Interviewer: The target is a lysozyme inhibitor LprI family protein from Burkholderia gladioli: MKSVRGRALLTFAVFATDFVAGVSEVPAAGFDCRYAKSHVEKLICADTELSRLDSKLKDLFVKVQNETSGHDGETGTLIDPIGDEQRQWRETVRDRCPDASCLRKAYDARIRQVQEKWSEVLR

The starting design is a 66-residue minibinder: MTREEKRAKLREAFAGIESVGVERAIELIIERGIDEPAERLERIIREGAPDLPDAEVPQVVDRLKA

In silico complex, binder last:
């Protein structure tokens, strides 16, 4: 198995040439890390597992938000229960974490919560 | 620029940014001024789409002013 030298390697092989070697693409966070400014956002971007979890939560969030948001027929006010929950969770849980271990637990718990609460929408 | 041209430019700036508040944020920017300073545009975006991650707000403004 030496038809490809592989490039297997290392991080800088970001282009998909017509080649080989099964290297999993490293998941990006659910936001552009060039714009990460807070301590928590920088921790997420520096940790492959946290970036993967953030992207997973974003995918779940978008799917649920699209199915559960609406407008009050009388006032036109946006009704967005998961949007309100997500903002509140970031502010009161995620952004209070001091380190990556705390963040991993926070993301695991939130993902499980969203999957359980909105299982019918996510099916 | 016409209103429709402004909307198209704003939709490109929001490309890949997902929120049900994006269309409201776009209409607010058109109403208040697409050429406003970056800090003011960021406040308008947070008003229209308050669920957006903090990092996405300046990203939209950068795309819009590029």
């Amino acid at each position: 198995m030496k038809s490809v030298r592989g490039r297997a390697l290392l991080t800088f092989a970001v282009f998909a040439t017509d080649f080989v070697a099964g290297v999993s693409e490293v998941p990006a966070a659910g936001f552009d890390c060039r714009y990460a400014k807070s301590h928590v956002e920088k921790l997420i971007c520096a940790d492959t597992e946290l970036s993967r979890l953030d992207s997973k939560l974003k995918d779940l969030f978008v799917k649920v938000q699209n199915e559960t948001s609406g407008h009050d027929g009388e006032t036109g006010t946006l009704i967005d229960p998961i949007g309100d929950e997500q903002r509140q969770w970031r502010e009161t849980v995620r952004d209070r974490c001091p380190d990556a271990s705390c963040l991993r637990k926070a993301y695991d718990a939130r993902i499980r919560q969203v999957q359980e609460k909105w299982s019918e929408v996510l099916r | 620029m016409t209103r429709e041209e402004k909307r198209a430019k704003l939709r490109e700036a929001f490309a890949g940014i997902e929120s049900v508040g994006v269309e409201r944020a776009i209409e607010l920017i058109i109403e208040r001024g697409i050429d406003e300073p970056a800090e003011r545009l960021e406040r308008i975006i947070r008003e229209g789409a308050p669920d957006l991650p903090d990092a996405e707000v300046p990203q939209v403004v950068d795309r819009l002013k590029a």

Where do they meet?

Designer: Binder V20 lies against target Q65, S69 and L78, and binder D51 against target F61 and G83. The binder's fourth helix brings A55, P58, Q59 and D62 to target Y35. All structures and binding outcomes here are computed, not measured. Each variant changes the template, meaning the best binder so far.

Interviewer: What is the predicted effect of S19Q on binding?

Designer: Decline, a large one. The loop serine only grazes target Q65, yet with glutamine the binder has no reliable placement. A longer side chain may not fit.

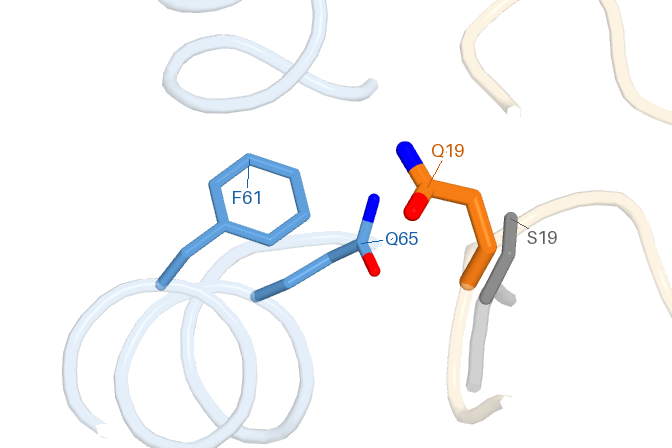
S19Q is shown with the old side chain gray, the new one orange, and target F61 and Q65 blue. Dashes in these pictures mark polar contacts in a single prediction; the text follows the consensus of the predictions, so the two can differ.

Interviewer: True or false: V20I/P53S is predicted to outperform the template.

Designer: False, it falls far short. Binder V20, in helix 2, makes a backbone hydrogen bond to target Q65, while loop residue P53 brushes target R90. No convincing complex emerges, and either change could be responsible.

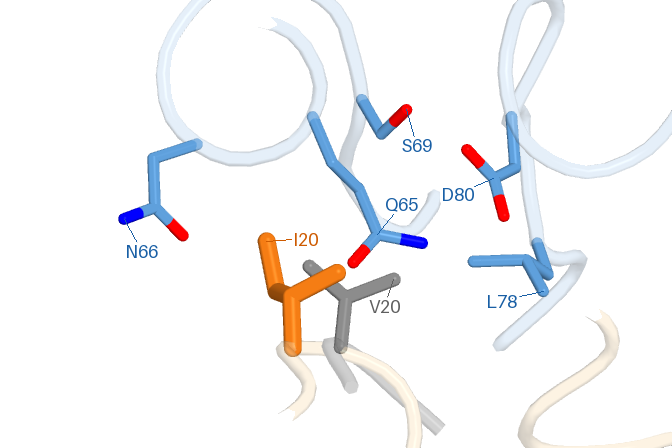
V20I is shown with target Q65, S69 and L78.

Interviewer: Is V20E expected to bind less well?

Designer: Yes, far less well, and its position becomes uncertain. Glutamate probably pays a price for putting charge where valine meets the nonpolar target L78.

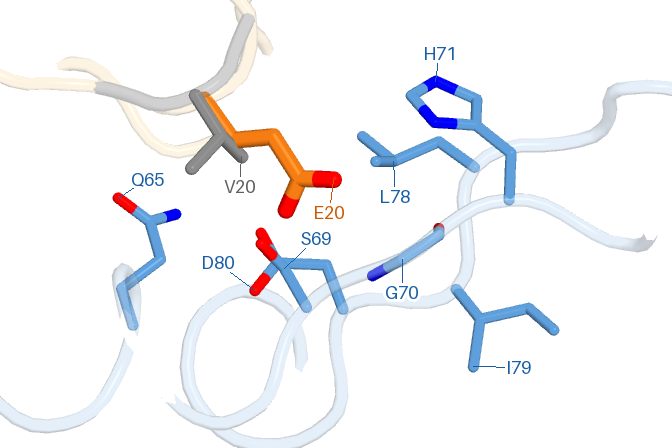
V20E is overlaid on the template's pose near target Q65, L78 and D80.

Interviewer: Does A55Y count as a predicted gain of binding?

Designer: No, a large loss. The alanine nestles against target F31 and Y35, its backbone bonding to target E41. The variant finds no dependable fit, suggesting too little room for tyrosine.

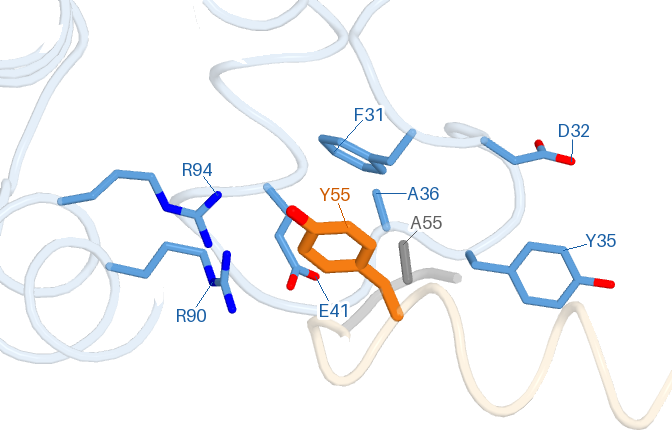
A55Y is shown with target F31, Y35 and E41.

Interviewer: What verdict sums up the prediction for A55S/P58G?

Designer: Decline. Serine keeps alanine's contacts and adds a hydrogen bond to target E41, but glycine gives up proline's contact with target Y35 and merely skims target K37. That loss, or a looser helix, may outweigh new packing by binder P53 and E56, though serine could also contribute.

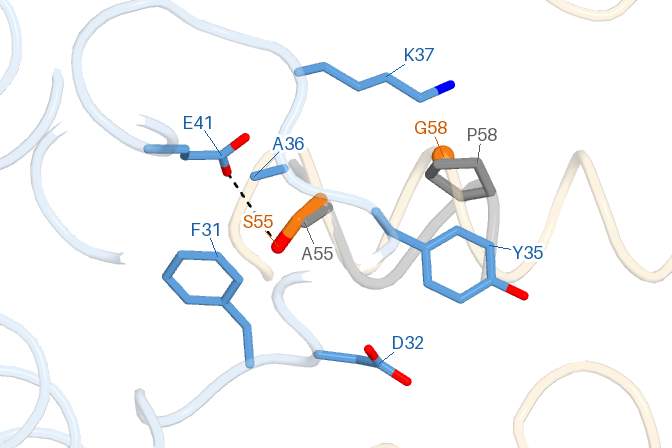
A55S/P58G is shown with target Y35, K37 and E41.

Interviewer: True or false: G16W/S19L should beat the template.

Designer: False, predicted binding is far weaker, with no settled arrangement. In the template's loop, G16 has no lasting target contact and S19 lightly meets target Q65. Enlarging S19 may hurt again, or the loop may need glycine's flexibility.

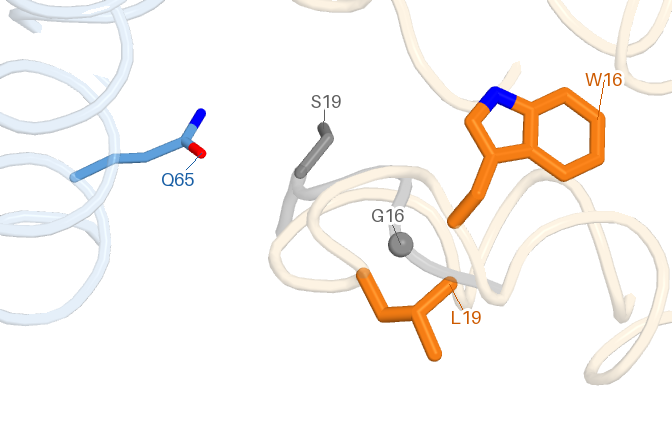
G16W/S19L is overlaid on the template's pose beside target Q65.

Interviewer: Does L52K weaken modelled binding?

Designer: Yes, greatly. This loop leucine just reaches target R90, and with lysine the binder cannot be placed reliably. Repulsion between positive charges is a plausible cause.

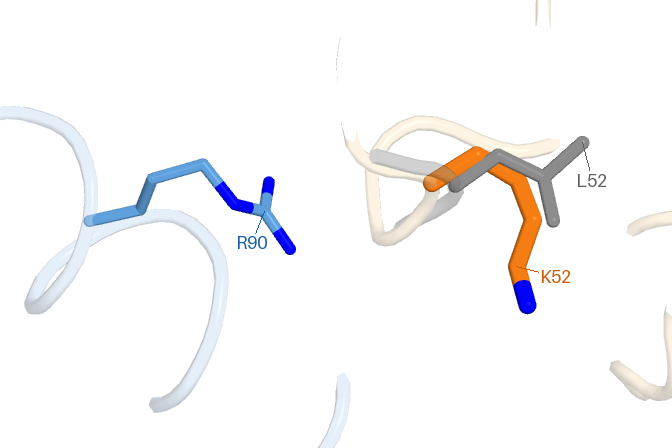
L52K is shown beside target R90.

Interviewer: Is D51N a gain in predicted binding?

Designer: No, it loses heavily. The loop aspartate sits near negative target D80, and asparagine replaces that apparent repulsion with hydrogen bonds to target D80 and D84. But it loses target F61 and Q65, and binder V20 also lets go of that glutamine. Those contacts seem to matter more than relieving the charge.

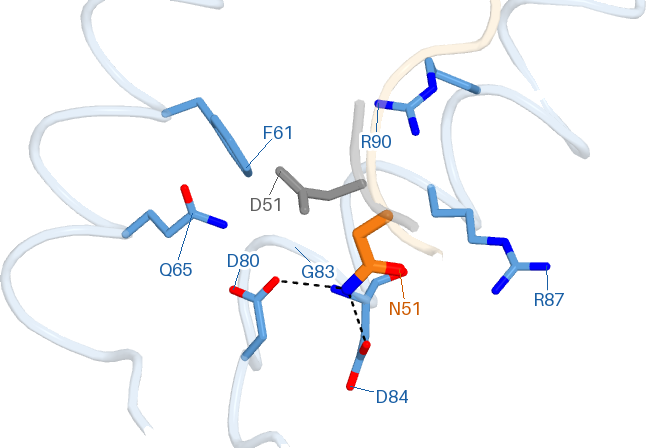
D51N is shown with target F61, Q65, D80 and D84.

Interviewer: Give me the forecast for A55L/Q59E.

Designer: Decline, and a steep one. Both original helix residues rest against target Y35, and the variant yields no trustworthy complex. Crowding at binder position 55 would agree with the tyrosine result, but the new charge is not tested alone.

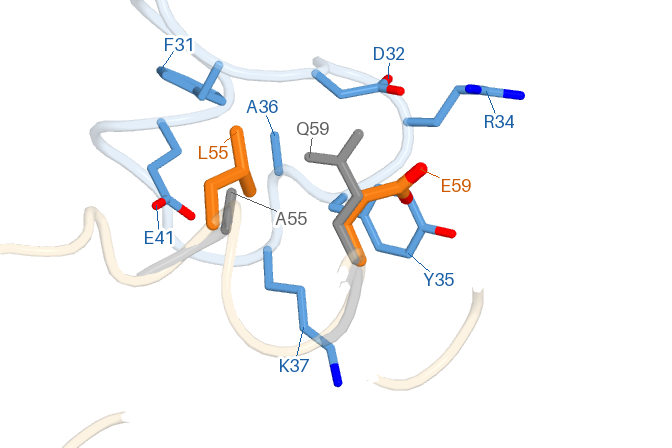
A55L/Q59E is overlaid on the template's pose near target F31, D32 and Y35.

Interviewer: True or false: V20W/A55H binds better in the predictions.

Designer: False, it does far worse, with no clear placement. Large rings replace compact residues facing target Q65 at one patch and target F31 and Y35 at another. Either could prevent a close approach.

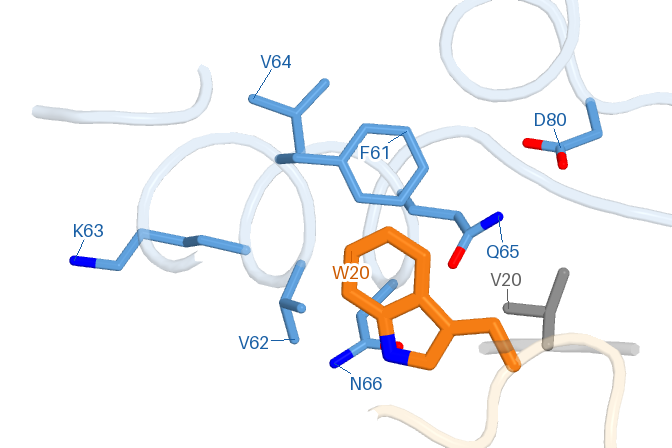
V20W is overlaid on the template's pose near target F61, V62 and Q65.

Interviewer: Would E18H/E56T be expected to bind less well?

Designer: No, about as well, so the template stays. Histidine keeps the loop's contact with target V62. Threonine, in helix 4, loses the salt bridge to target K58 and only grazes target F31, suggesting that the bridge is dispensable.

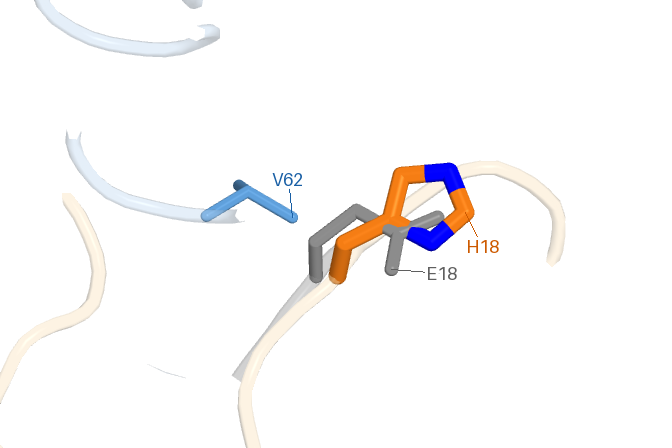
E18H is shown beside target V62.

Interviewer: Should E18L/P50Y be considered a computed gain?

Designer: No, a large loss. Binder E18 leans on target V62 and P50 brushes target R87, but the variant has no reliable fit. Since position 18 tolerates histidine, losing the loop's rigid proline is a suspect, though unproven.

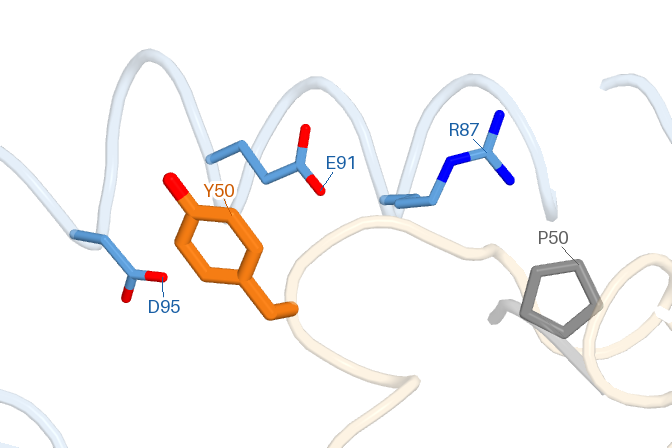
P50Y is overlaid on the template's pose near target R87, E91 and D95.

Interviewer: How does D54N/Q59M affect predicted binding?

Designer: Decline, by a wide margin. In helix 4, asparagine removes a negative charge near target E41 and D95, keeping only faint contacts. Methionine retains target Y35 and adds target D32. These contacts do not explain the drop.

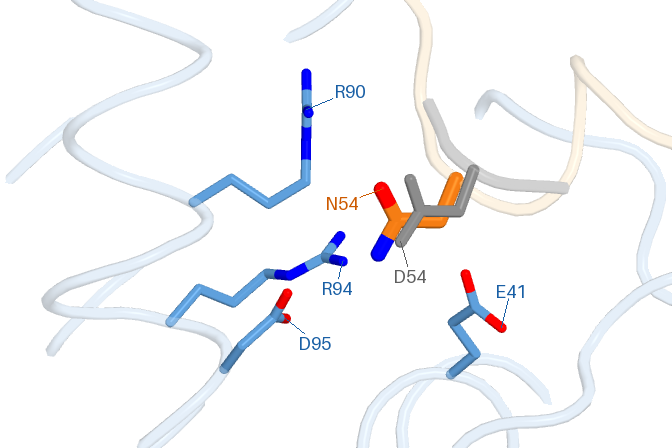
D54N is shown with target E41, R90, R94 and D95.

Interviewer: True or false: K9R/R24N is expected to outperform the template.

Designer: True, and it becomes the new template. Binder position 9, in helix 1, has no steady target contact either way. In helix 2, N24 lightly meets target H71 and L78, where arginine has no lasting contact. That hardly explains the gain, and neither change can take sole credit.

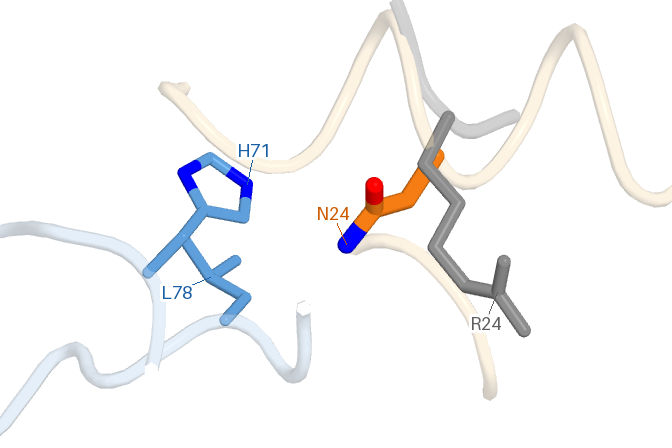
R24N is shown with target H71 and L78.

Interviewer: Is T2S/G21A predicted to bind less well than that template?

Designer: No, better, and both changes carry forward. Binder position 2 still makes no steady contact. In helix 2, alanine keeps glycine's light touch on target L78 and also skims target Q65 and D80. Binder S19 gains a hydrogen bond to target Q65, and the P50 backbone gains one to target R90, while binder V20 leaves target L78. The pair may subtly reseat the binder.

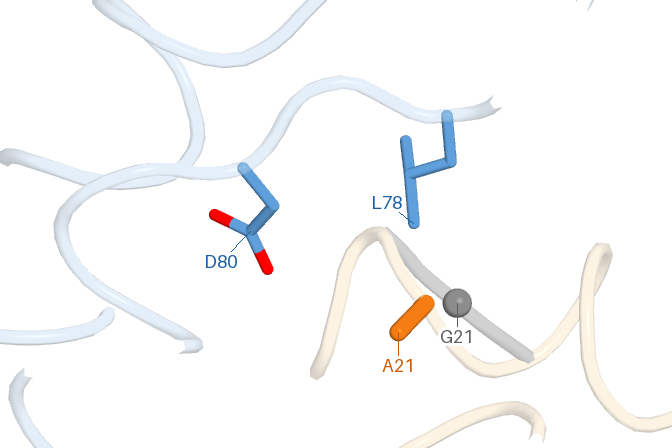
G21A is shown with target L78 and D80.

Interviewer: Does P53A qualify as a gain of binding?

Designer: Yes, a predicted gain, and it joins the template. Both proline and alanine contact target F31 from the loop. Neighboring binder D54 now presses against target E41 and forms a salt bridge with target R94, although binder P50 loses its bond to target R90. A freer backbone may let the aspartate settle in.

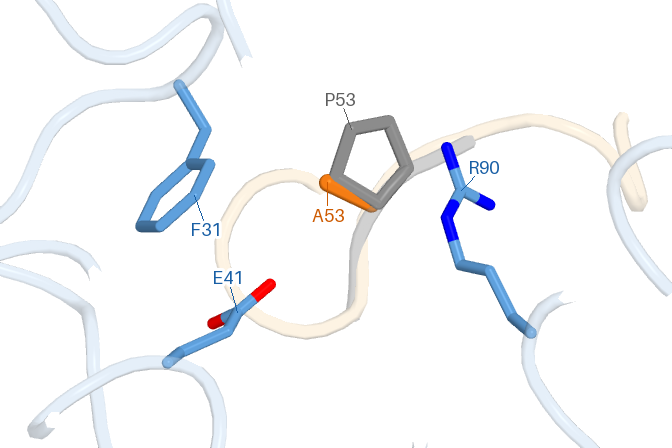
P53A is shown with target F31, E41 and R90.

Interviewer: What is the prediction for S19T?

Designer: Decline. Serine's hydrogen bond to target Q65 fades to a glancing contact, perhaps because threonine's extra methyl crowds the loop. Binder E18 also loses its backbone bond to target K58. New links from binder D51 and E56 to target Q65 and K58 apparently do not compensate.

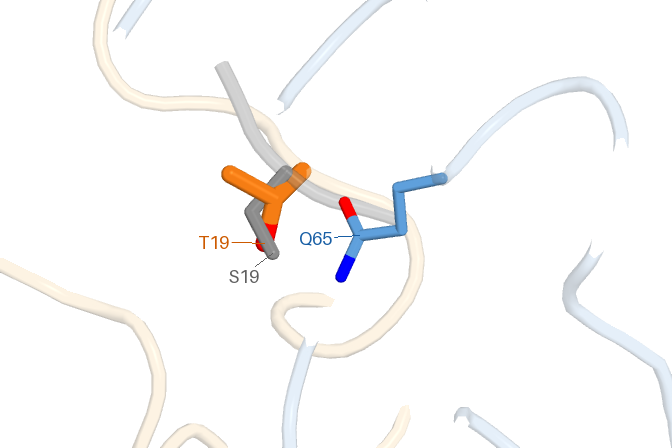
S19T is shown beside target Q65.

Interviewer: True or false: A55P would outperform the template.

Designer: False, the two roughly tie in predicted binding, so alanine stays. Proline keeps target F31 and Y35 but, lacking an amide hydrogen, rests against target E41 without the backbone bond. Binder D54 loses its links to target E41 and R94, possibly offset by new contacts from binder E18, E56 and P58.

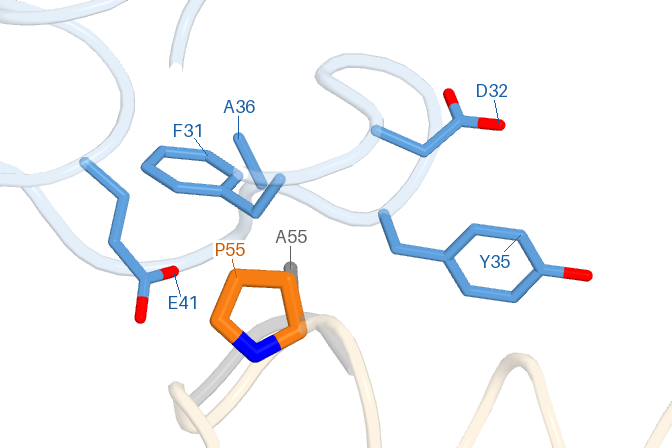
A55P is shown with target F31, Y35 and E41.

Interviewer: Which design comes out best overall?

Designer: The one carrying T2S/K9R/G21A/R24N/P53A, with a confidently modelled interface and far better predicted binding than the start: MSREEKRARLREAFAGIESVAVENAIELIIERGIDEPAERLERIIREGAPDLADAEVPQVVDRLKA

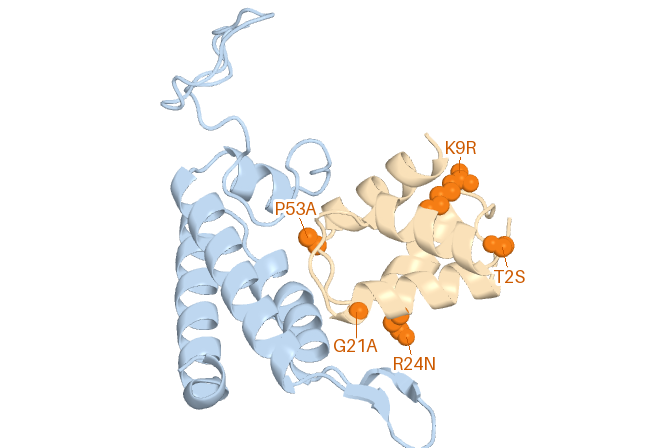
The final complex shows the target pale blue, the binder pale orange, and side chains that differ from the start as orange spheres.

Interviewer: So what does this target want from a binder?

Designer: The predictions favor compact side chains that let the binder's backbone come close. At target Q65, that means serine at binder position 19 and valine at 20. Against target F31 and Y35, it means alanine at 55, with proline tolerated, while binder Q59 and D62 also cover the tyrosine.

Between those patches, they favor aspartate at binder position 51 against target F61, leucine at 52 with its backbone bonded to target R90, and alanine at 53, which seems to help binder D54 reach target R94. Binder A21 and N24 suit the region near target L78, though each arrives with a partner change.

They disfavor bulk at binder positions 19, 20 and 55, negative charge at 20 and positive charge at 52. They also warn against neutralizing an aspartate merely because it lies near a target acid, since its other contacts may be worth more.